The target, a bacterial DNA-binding protein, offered a site of mixed chemistry. Strands bearing threonines and aliphatic side chains lay beside loops containing glycine, proline and acidic residues, so a nanobody had to cover nonpolar surface while satisfying the polar groups around it. All structures and binding changes described here were computed, not measured.

Target sequence: MTKTITFNELRRIKDSLPDGSMHRIADELNVTTQTVRNYFGGSNYSFGKNCGLHIEPGPDGGIVVLDNTQIYDMAIRILEEENKK

Starting nanobody: EVQLVESGGGLVQPGGSLTLSCAASGFTVSDNLMAWYRQAPGKKRELVAGILDSGRTVYMDSVKGRFTISRDNAKNSVYLQMNSLRAEDTAVYYCATILKSGGEFYKVWGQGTLVTVSS

In silico complex, binder last:
Amino acid sequence: MTKTITFNELRRIKDSLPDGSMHRIADELNVTTQTVRNYFGGSNYSFGKNCGLHIEPGPDGGIVVLDNTQIYDMAIRILEEENKK
Amino acid sequence: EVQLVESGGGLVQPGGSLTLSCAASGFTVSDNLMAWYRQAPGKKRELVAGILDSGRTVYMDSVKGRFTISRDNAKNSVYLQMNSLRAEDTAVYYCATILKSGGEFYKVWGQGTLVTVSS
């Protein structure tokens, strides 16, 4: 089972997160905030591999294969919380 | 055993259509990225179209609007419908996926099917 997303879609998720979300995700998962930032493709594309991501060249910024979905799942949950009131 | 088998290639005139098929075994196509790549003589393999595990599709710019990737989960198969074919589409087309084993990702390729677009 291999979860996949495009790089630009992953970046759109990151950009939609409320302030403090990266720190919240890091605390919940007991990882560094920098680990969470690298997962969402900071300024260095090559570091994505070190965060449990595999990136293929392709459309929409590239195709990202997620090794560990915990950070992604938590980001989606935070966005779902923001859409409900 | 993981295997991808392409079929449906052939000779077609410009403006014509072909449908490529890829039968997969050893894994579930709906759980993984499935992609079509192509390689023209003397050129690098390039991703033509992909269908993500979510069902979202992506295409290289030059084929957008002409090619459609789809999958049939019951047959564990992936298809590439190619319309309005051009000479530049002449290539060997490969079905591919990315799987994980032993903590590492690896690509799996089919043997390829030749598409020739010529008058």

Residues were numbered sequentially along each chain, not by an antibody scheme. Each variant was built on the current lead, initially the starting nanobody, and compared with it.

F105L changed a CDR3 phenylalanine that rested against target H54, V65 and D67. In the prediction it looked like neither a better nor a worse binder, and it was not kept. Leucine retained H54 and V65 but lost D67, suggesting that the ring's contact with that aspartate contributed little.

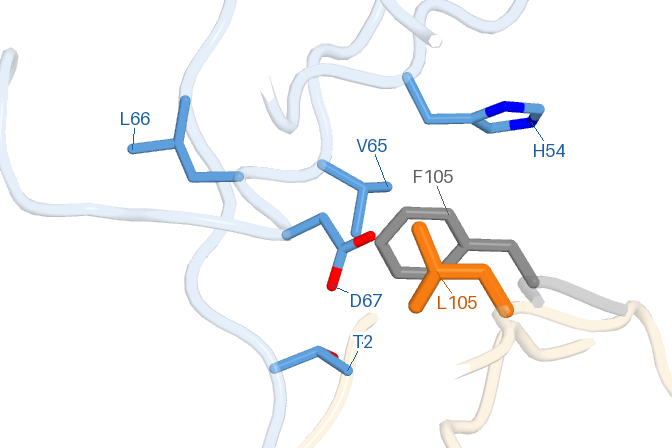
F105L, with the old side chain in gray, the new one in orange, and target H54, V65 and D67 in blue. Throughout, dashed lines are the polar contacts of just the one model drawn; the description keeps to bonds found in a majority of the models.

D31N/D53G/L99P altered all three CDRs. In CDR1, D31 touched target M1 and shared a backbone hydrogen bond with T2; in CDR2, D53 lay against target K3 and hydrogen-bonded to T4; in CDR3, L99 grazed target T2. Under this variant, interaction was predicted to be disfavoured. No reliable bound structure emerged. Glycine could not make the side-chain hydrogen bonds of D53, a plausible cost, although the mutations were not separated.

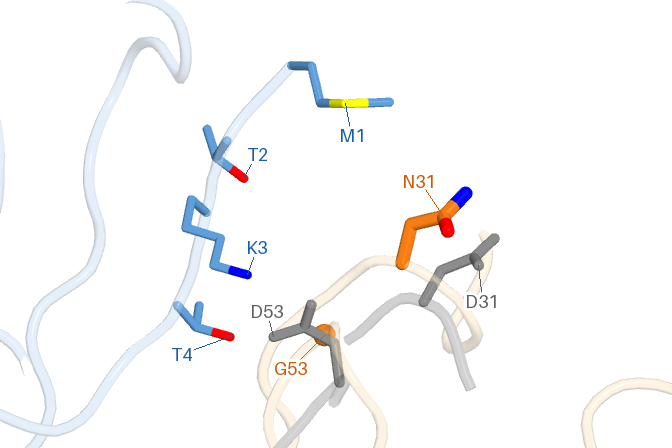
D53G and D31N beside target M1, T2, K3 and T4.

L52K/F105R/K107Y replaced the CDR2 leucine lying on target T4 and I5, the phenylalanine over target H54, V65 and D67, and a CDR3 lysine salt-bridged to target E56. As modelled, the set seemed to hurt binding badly. The nanobody could not be placed with confidence, perhaps because two nonpolar contact residues became charged just as a salt bridge was removed.

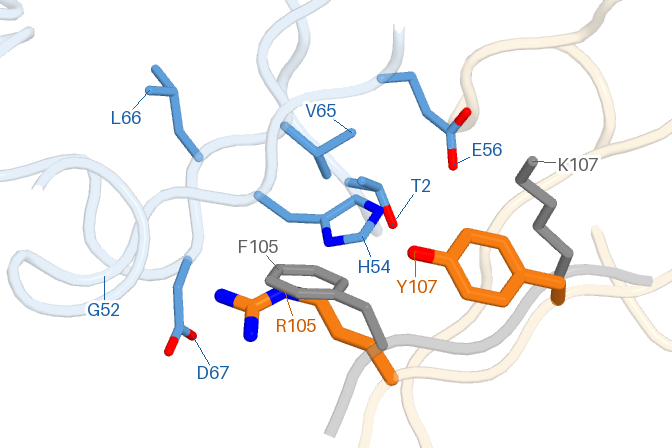
F105R and K107Y, overlaid on the earlier pose, near target H54, E56, V65 and D67.

L33F/R56Y/F105W introduced three aromatic residues. In CDR1, L33 touched target I63, while F105 covered the target's H54/V65/D67 patch. In CDR2, R56 hydrogen-bonded to target T6 and paired with E9 and D60, but sat near the target's like-charged R12. The computed change in binding was an increase, and this variant became the current lead.

F33 reached target T4 as well as I63, Y56 lay on target T6 and hydrogen-bonded to D60, and W105 added target T2. The backbone of binder D53 lost its hydrogen bond to target T4. Broader packing and relief of charge repulsion may both have helped, but no single mutation could be credited.

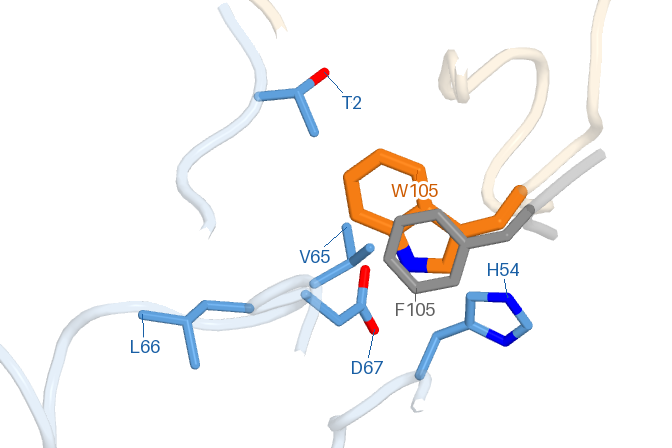
F105W among target T2, H54, V65 and D67.

L99K put a charge on the CDR3 position that only brushed target T2. The predicted grip was tighter than before, and the mutation was carried forward. K99 made no persistent contact with the target, so the contacts did not explain the gain. Lysine may simply have suited a position facing water better than leucine did.

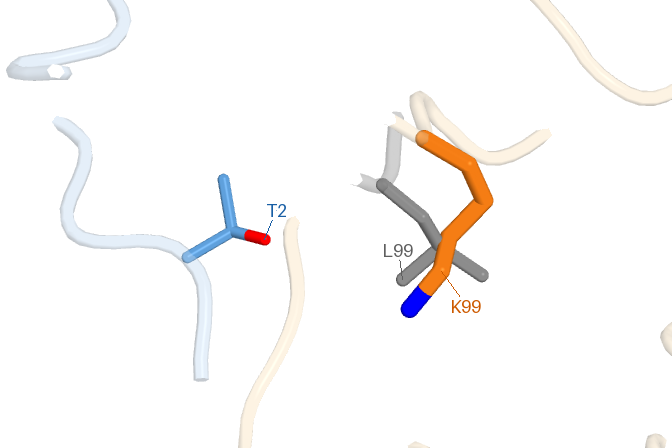
L99K near target T2.

D53R reversed the charge of the residue that met target K3 and hydrogen-bonded to the backbone and side chain of T4. With this mutation, engagement was expected to be severely impaired. No dependable pose was found. Arginine probably could not replace aspartate as a hydrogen-bond acceptor, and it would have brought positive charge close to target K3.

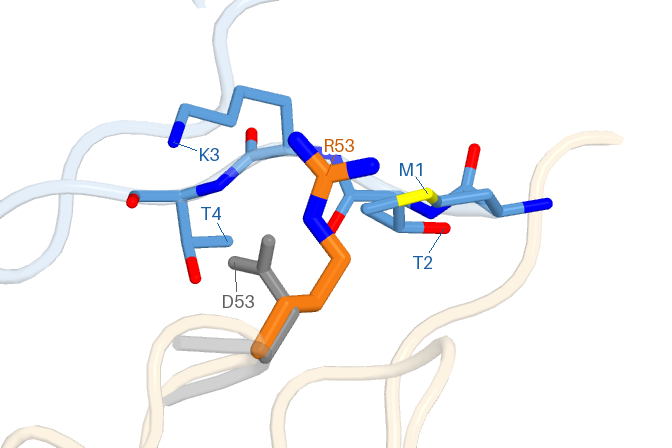
D53R, superimposed on the earlier pose, beside target K3 and T4.

N32T/D53Q/I98Y changed a CDR1 asparagine hydrogen-bonded to target T2, the aspartate at target K3 and T4, and a CDR3 isoleucine against target E56. The variant looked like a far worse binder than the current lead in the prediction. Its placement was uncertain. The longer, neutral glutamine may have fitted the aspartate's site poorly, but either accompanying mutation could have contributed.

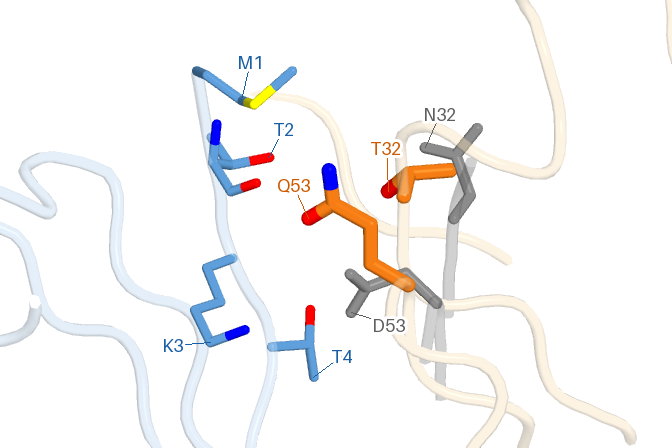
D53Q and N32T with target T2, K3 and T4.

W105H shrank the ring that covered target T2, H54, V65 and D67 and, in the current lead, hydrogen-bonded to D67. Interaction was predicted to be essentially unaffected, and tryptophan stayed. Histidine kept only the H54 contact and the hydrogen bond. Together with F105L, this suggested that the position tolerated less bulk in this pose.

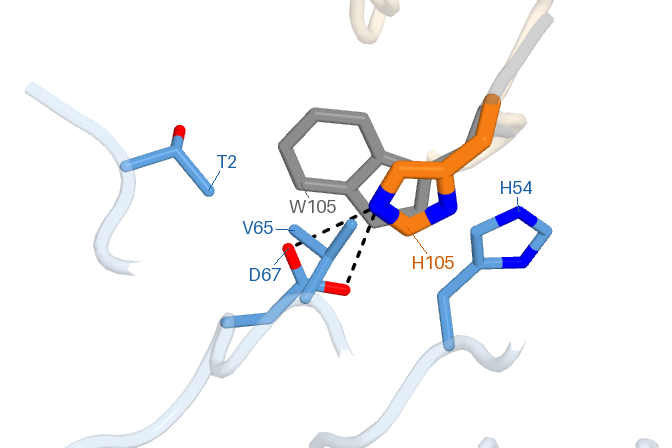
W105H beside target T2, H54, V65 and D67.

L52F enlarged the CDR2 leucine resting on target T4 and I5. By calculation, it seemed to hurt binding. Phenylalanine added target T6 and I63, and binder F33 regained a contact with T4, but binder V58 lost target I63 and W105 lost its hydrogen bond to D67. The ring may have gained its contacts by disturbing the fit elsewhere.

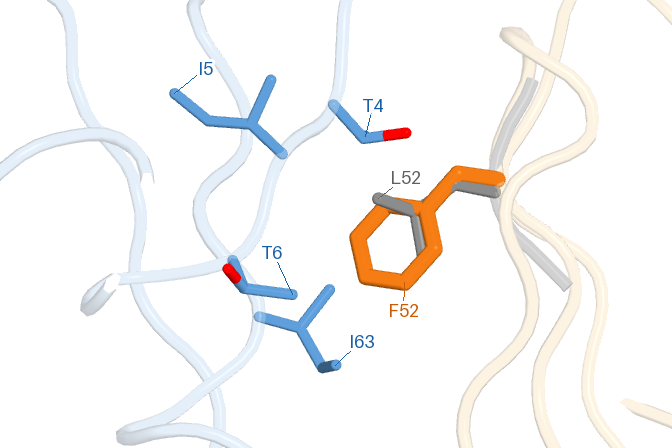
L52F with target T4, I5, T6 and I63.

D31G/D53P/V58W replaced the aspartate at target M1 and T2, the aspartate at target K3 and T4, and a CDR2 valine touching target P59 and I63. The computed change in binding was a large decrease. Without a trustworthy structure the cause remained open, although proline lacked the carboxylate of D53 and could have distorted CDR2.

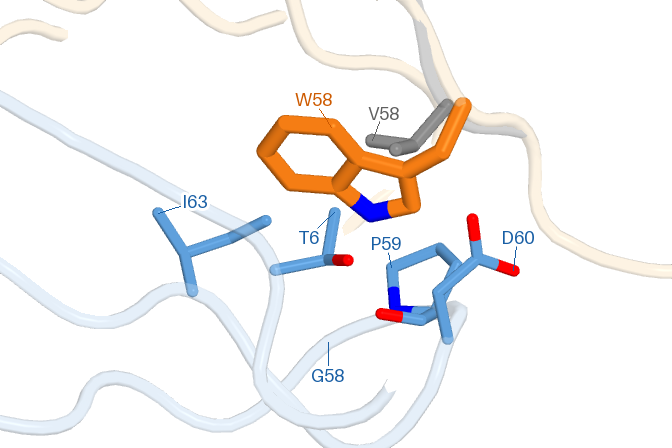
V58W, overlaid on the earlier pose, near target T6, P59 and I63.

D31G/D53E/W105Y changed the same two aspartates along with the tryptophan spanning target T2, H54, V65 and D67. The modelled grip was looser than before. G31 kept the backbone bond to target T2 but lost M1, E53 reproduced the aspartate's contacts, and Y105 kept all but T2. Elsewhere, binder N32 lost its hydrogen bond to target T2, and binder K100 stopped packing against D67. These small losses may have added up despite the conserved charge at position 53.

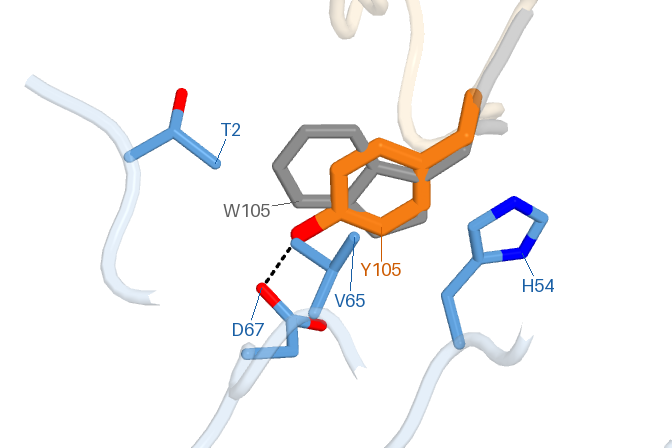
W105Y among target T2, H54, V65 and D67.

F33I/D53T/K100H altered the ring on target I63, the aspartate at target K3 and T4, and the CDR3 lysine salt-bridged to target D67. With these mutations, engagement was expected to be greatly impaired. No convincing complex was obtained. Removing two charged contact residues while shrinking a hydrophobic one may have weakened several parts of the interface at once.

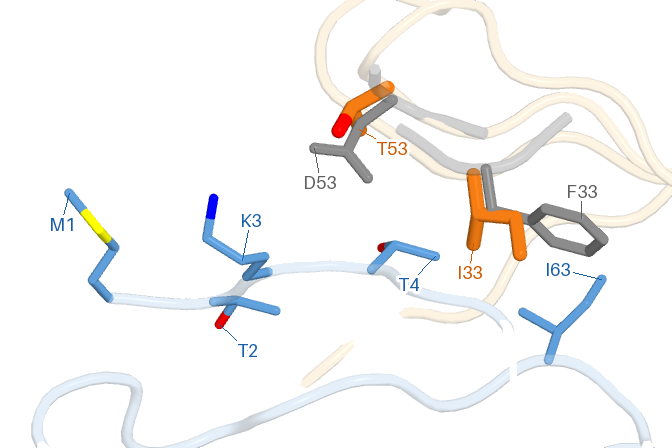
D53T and F33I near target K3, T4 and I63.

D53T/W105Y/K107A paired the same aspartate substitution with changes to the tryptophan over target H54 and V65 and the lysine bridging to target E56. In the model this looked like a much worse binder than the current lead. The binding geometry was unresolved, and lost polar interactions at positions 53 and 107 were a possible but unproven cause.

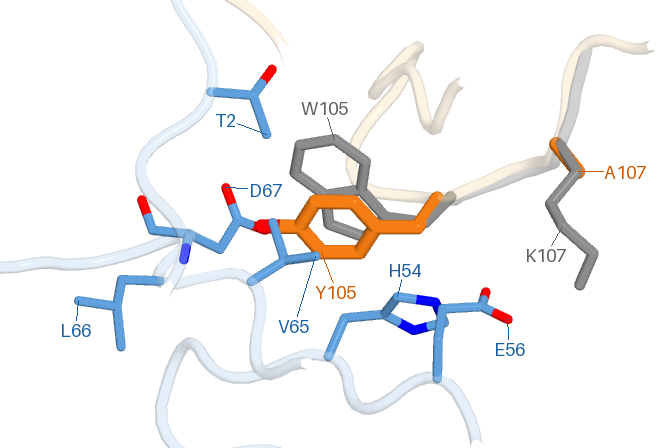
W105Y and K107A, placed on the earlier pose, with target H54, E56, V65 and D67.

K107Y, on its own, replaced the lysine whose contact was the salt bridge to target E56. Under this variant, interaction was predicted to be strongly disfavoured. Tyrosine only skimmed target I55, while binder F33 picked up T4. In this pose the salt bridge appeared to matter, and the ring offered little in exchange.

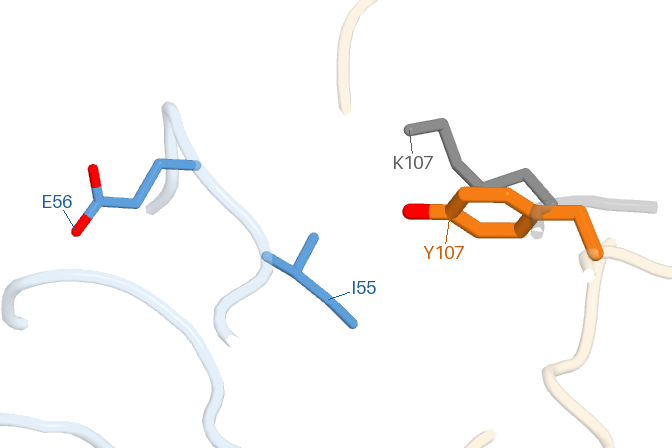
K107Y beside target I55 and E56.

Y56S/V58Y/K107Y combined that lysine mutation with two in CDR2, where Y56 lay on target T6 and hydrogen-bonded to D60, and V58 touched target P59 and I63. As modelled, the combination seemed to help binding, and it became the current lead.

The nanobody shifted on the target. S56 had no lasting contact and Y107 again only skimmed I55, but Y58 lay against target T6, G58, P59, G62 and I63 and hydrogen-bonded to the P59 backbone. Binder F33 gained target T4 and I55, and D53 formed a salt bridge with target K3. Binder D31 and N32 gave up their hydrogen bonds to target T2, and framework L47 left target P59.

A glycine- and proline-rich loop can offer a ring a close surface and a hydroxyl an exposed backbone partner, and the smaller S56 may have made room. The new pose probably reduced reliance on the E56 salt bridge, although the two CDR2 mutations were not tested separately.

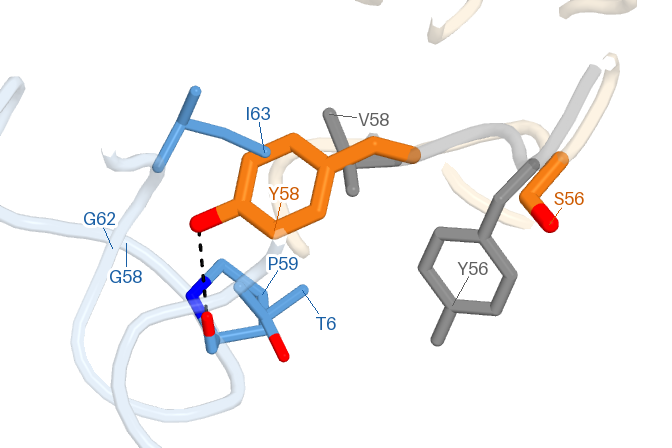
V58Y and Y56S, with the old binder laid onto the new pose, near target T6, G58, P59, G62 and I63.

N32G/Y58R/G103S changed an asparagine now barely reaching target T2, the tyrosine on the target's P59 loop, and a CDR3 glycine without stable target contact. The computed change in binding was a steep decrease. No pose could be assigned reliably. Loss of the tyrosine was the likeliest cause, though moving glycines into or out of the CDRs could also have changed their shape.

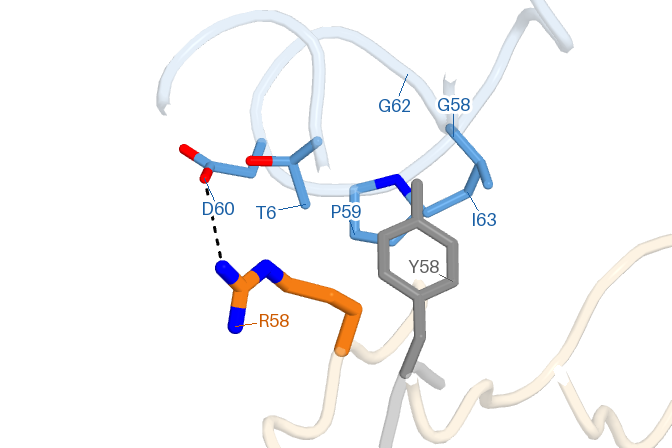
Y58R with target T6, P59, D60 and I63.

Y58L alone exchanged that tyrosine, with its packing from target T6 to the P59 loop and I63, for an aliphatic residue. The predicted grip was far looser than before, and no credible bound arrangement was found. Hydrophobicity alone appeared insufficient, pointing to a need for the ring, its hydroxyl or both.

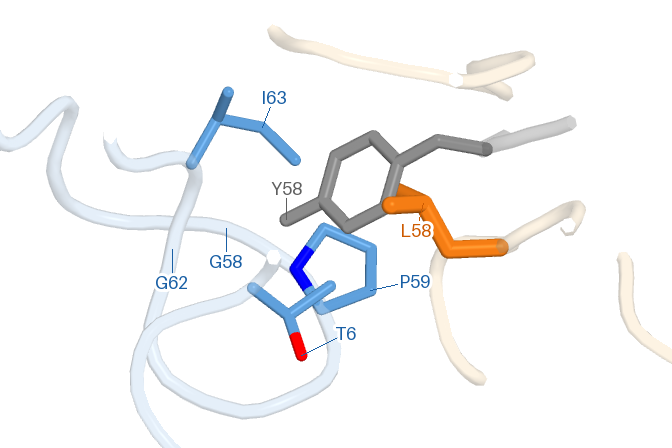
Y58L beside target T6, G58, P59, G62 and I63.

The best design overall was the lead produced by Y56S/V58Y/K107Y. It differed from the start by L33F/R56S/V58Y/L99K/F105W/K107Y and was predicted to bind far better, with a confidently modelled interface.

Final sequence: EVQLVESGGGLVQPGGSLTLSCAASGFTVSDNFMAWYRQAPGKKRELVAGILDSGSTYYMDSVKGRFTISRDNAKNSVYLQMNSLRAEDTAVYYCATIKKSGGEWYYVWGQGTLVTVSS

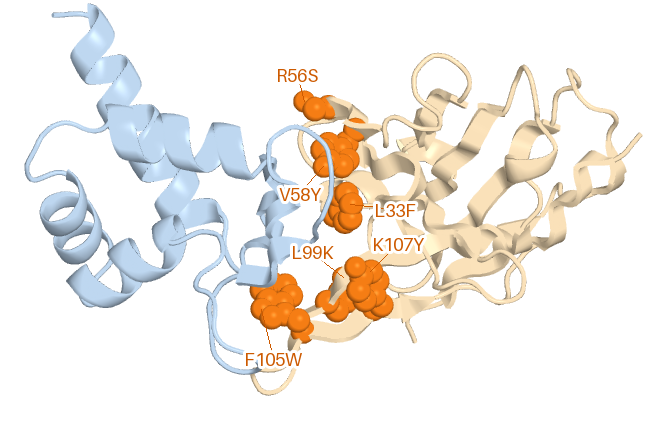
The final complex, with the target in pale blue, the binder in pale orange and side chains that differ from the start as orange spheres.

The predictions favoured a binder that covered the target's strands with nonpolar side chains and placed polar partners around them. Tyrosine at 58 fitted the target's P59 loop. Phenylalanine at 33 and leucine at 52 shared target T4 and I63, isoleucine at 98 met target L53 and I55, and framework M60 touched target G58. Tryptophan at 105 spread over target T2, C51 to L53 and V65 to D67, hydrogen-bonding to the backbone of N50 and G52, although smaller residues had been tolerated in the earlier pose. Aspartate at 53 paired with target K3 and the T4 backbone, and lysine at 100 with target D67 and the N50 backbone. Lysine was also preferred to leucine at 99, without a direct contact.

The predictions argued against leucine at 58, phenylalanine at 52 and replacement of D53: every variant lacking that aspartate fared worse, though only arginine was tested alone. Giving up the K107 salt bridge was favoured only alongside S56 and Y58, in the shifted pose.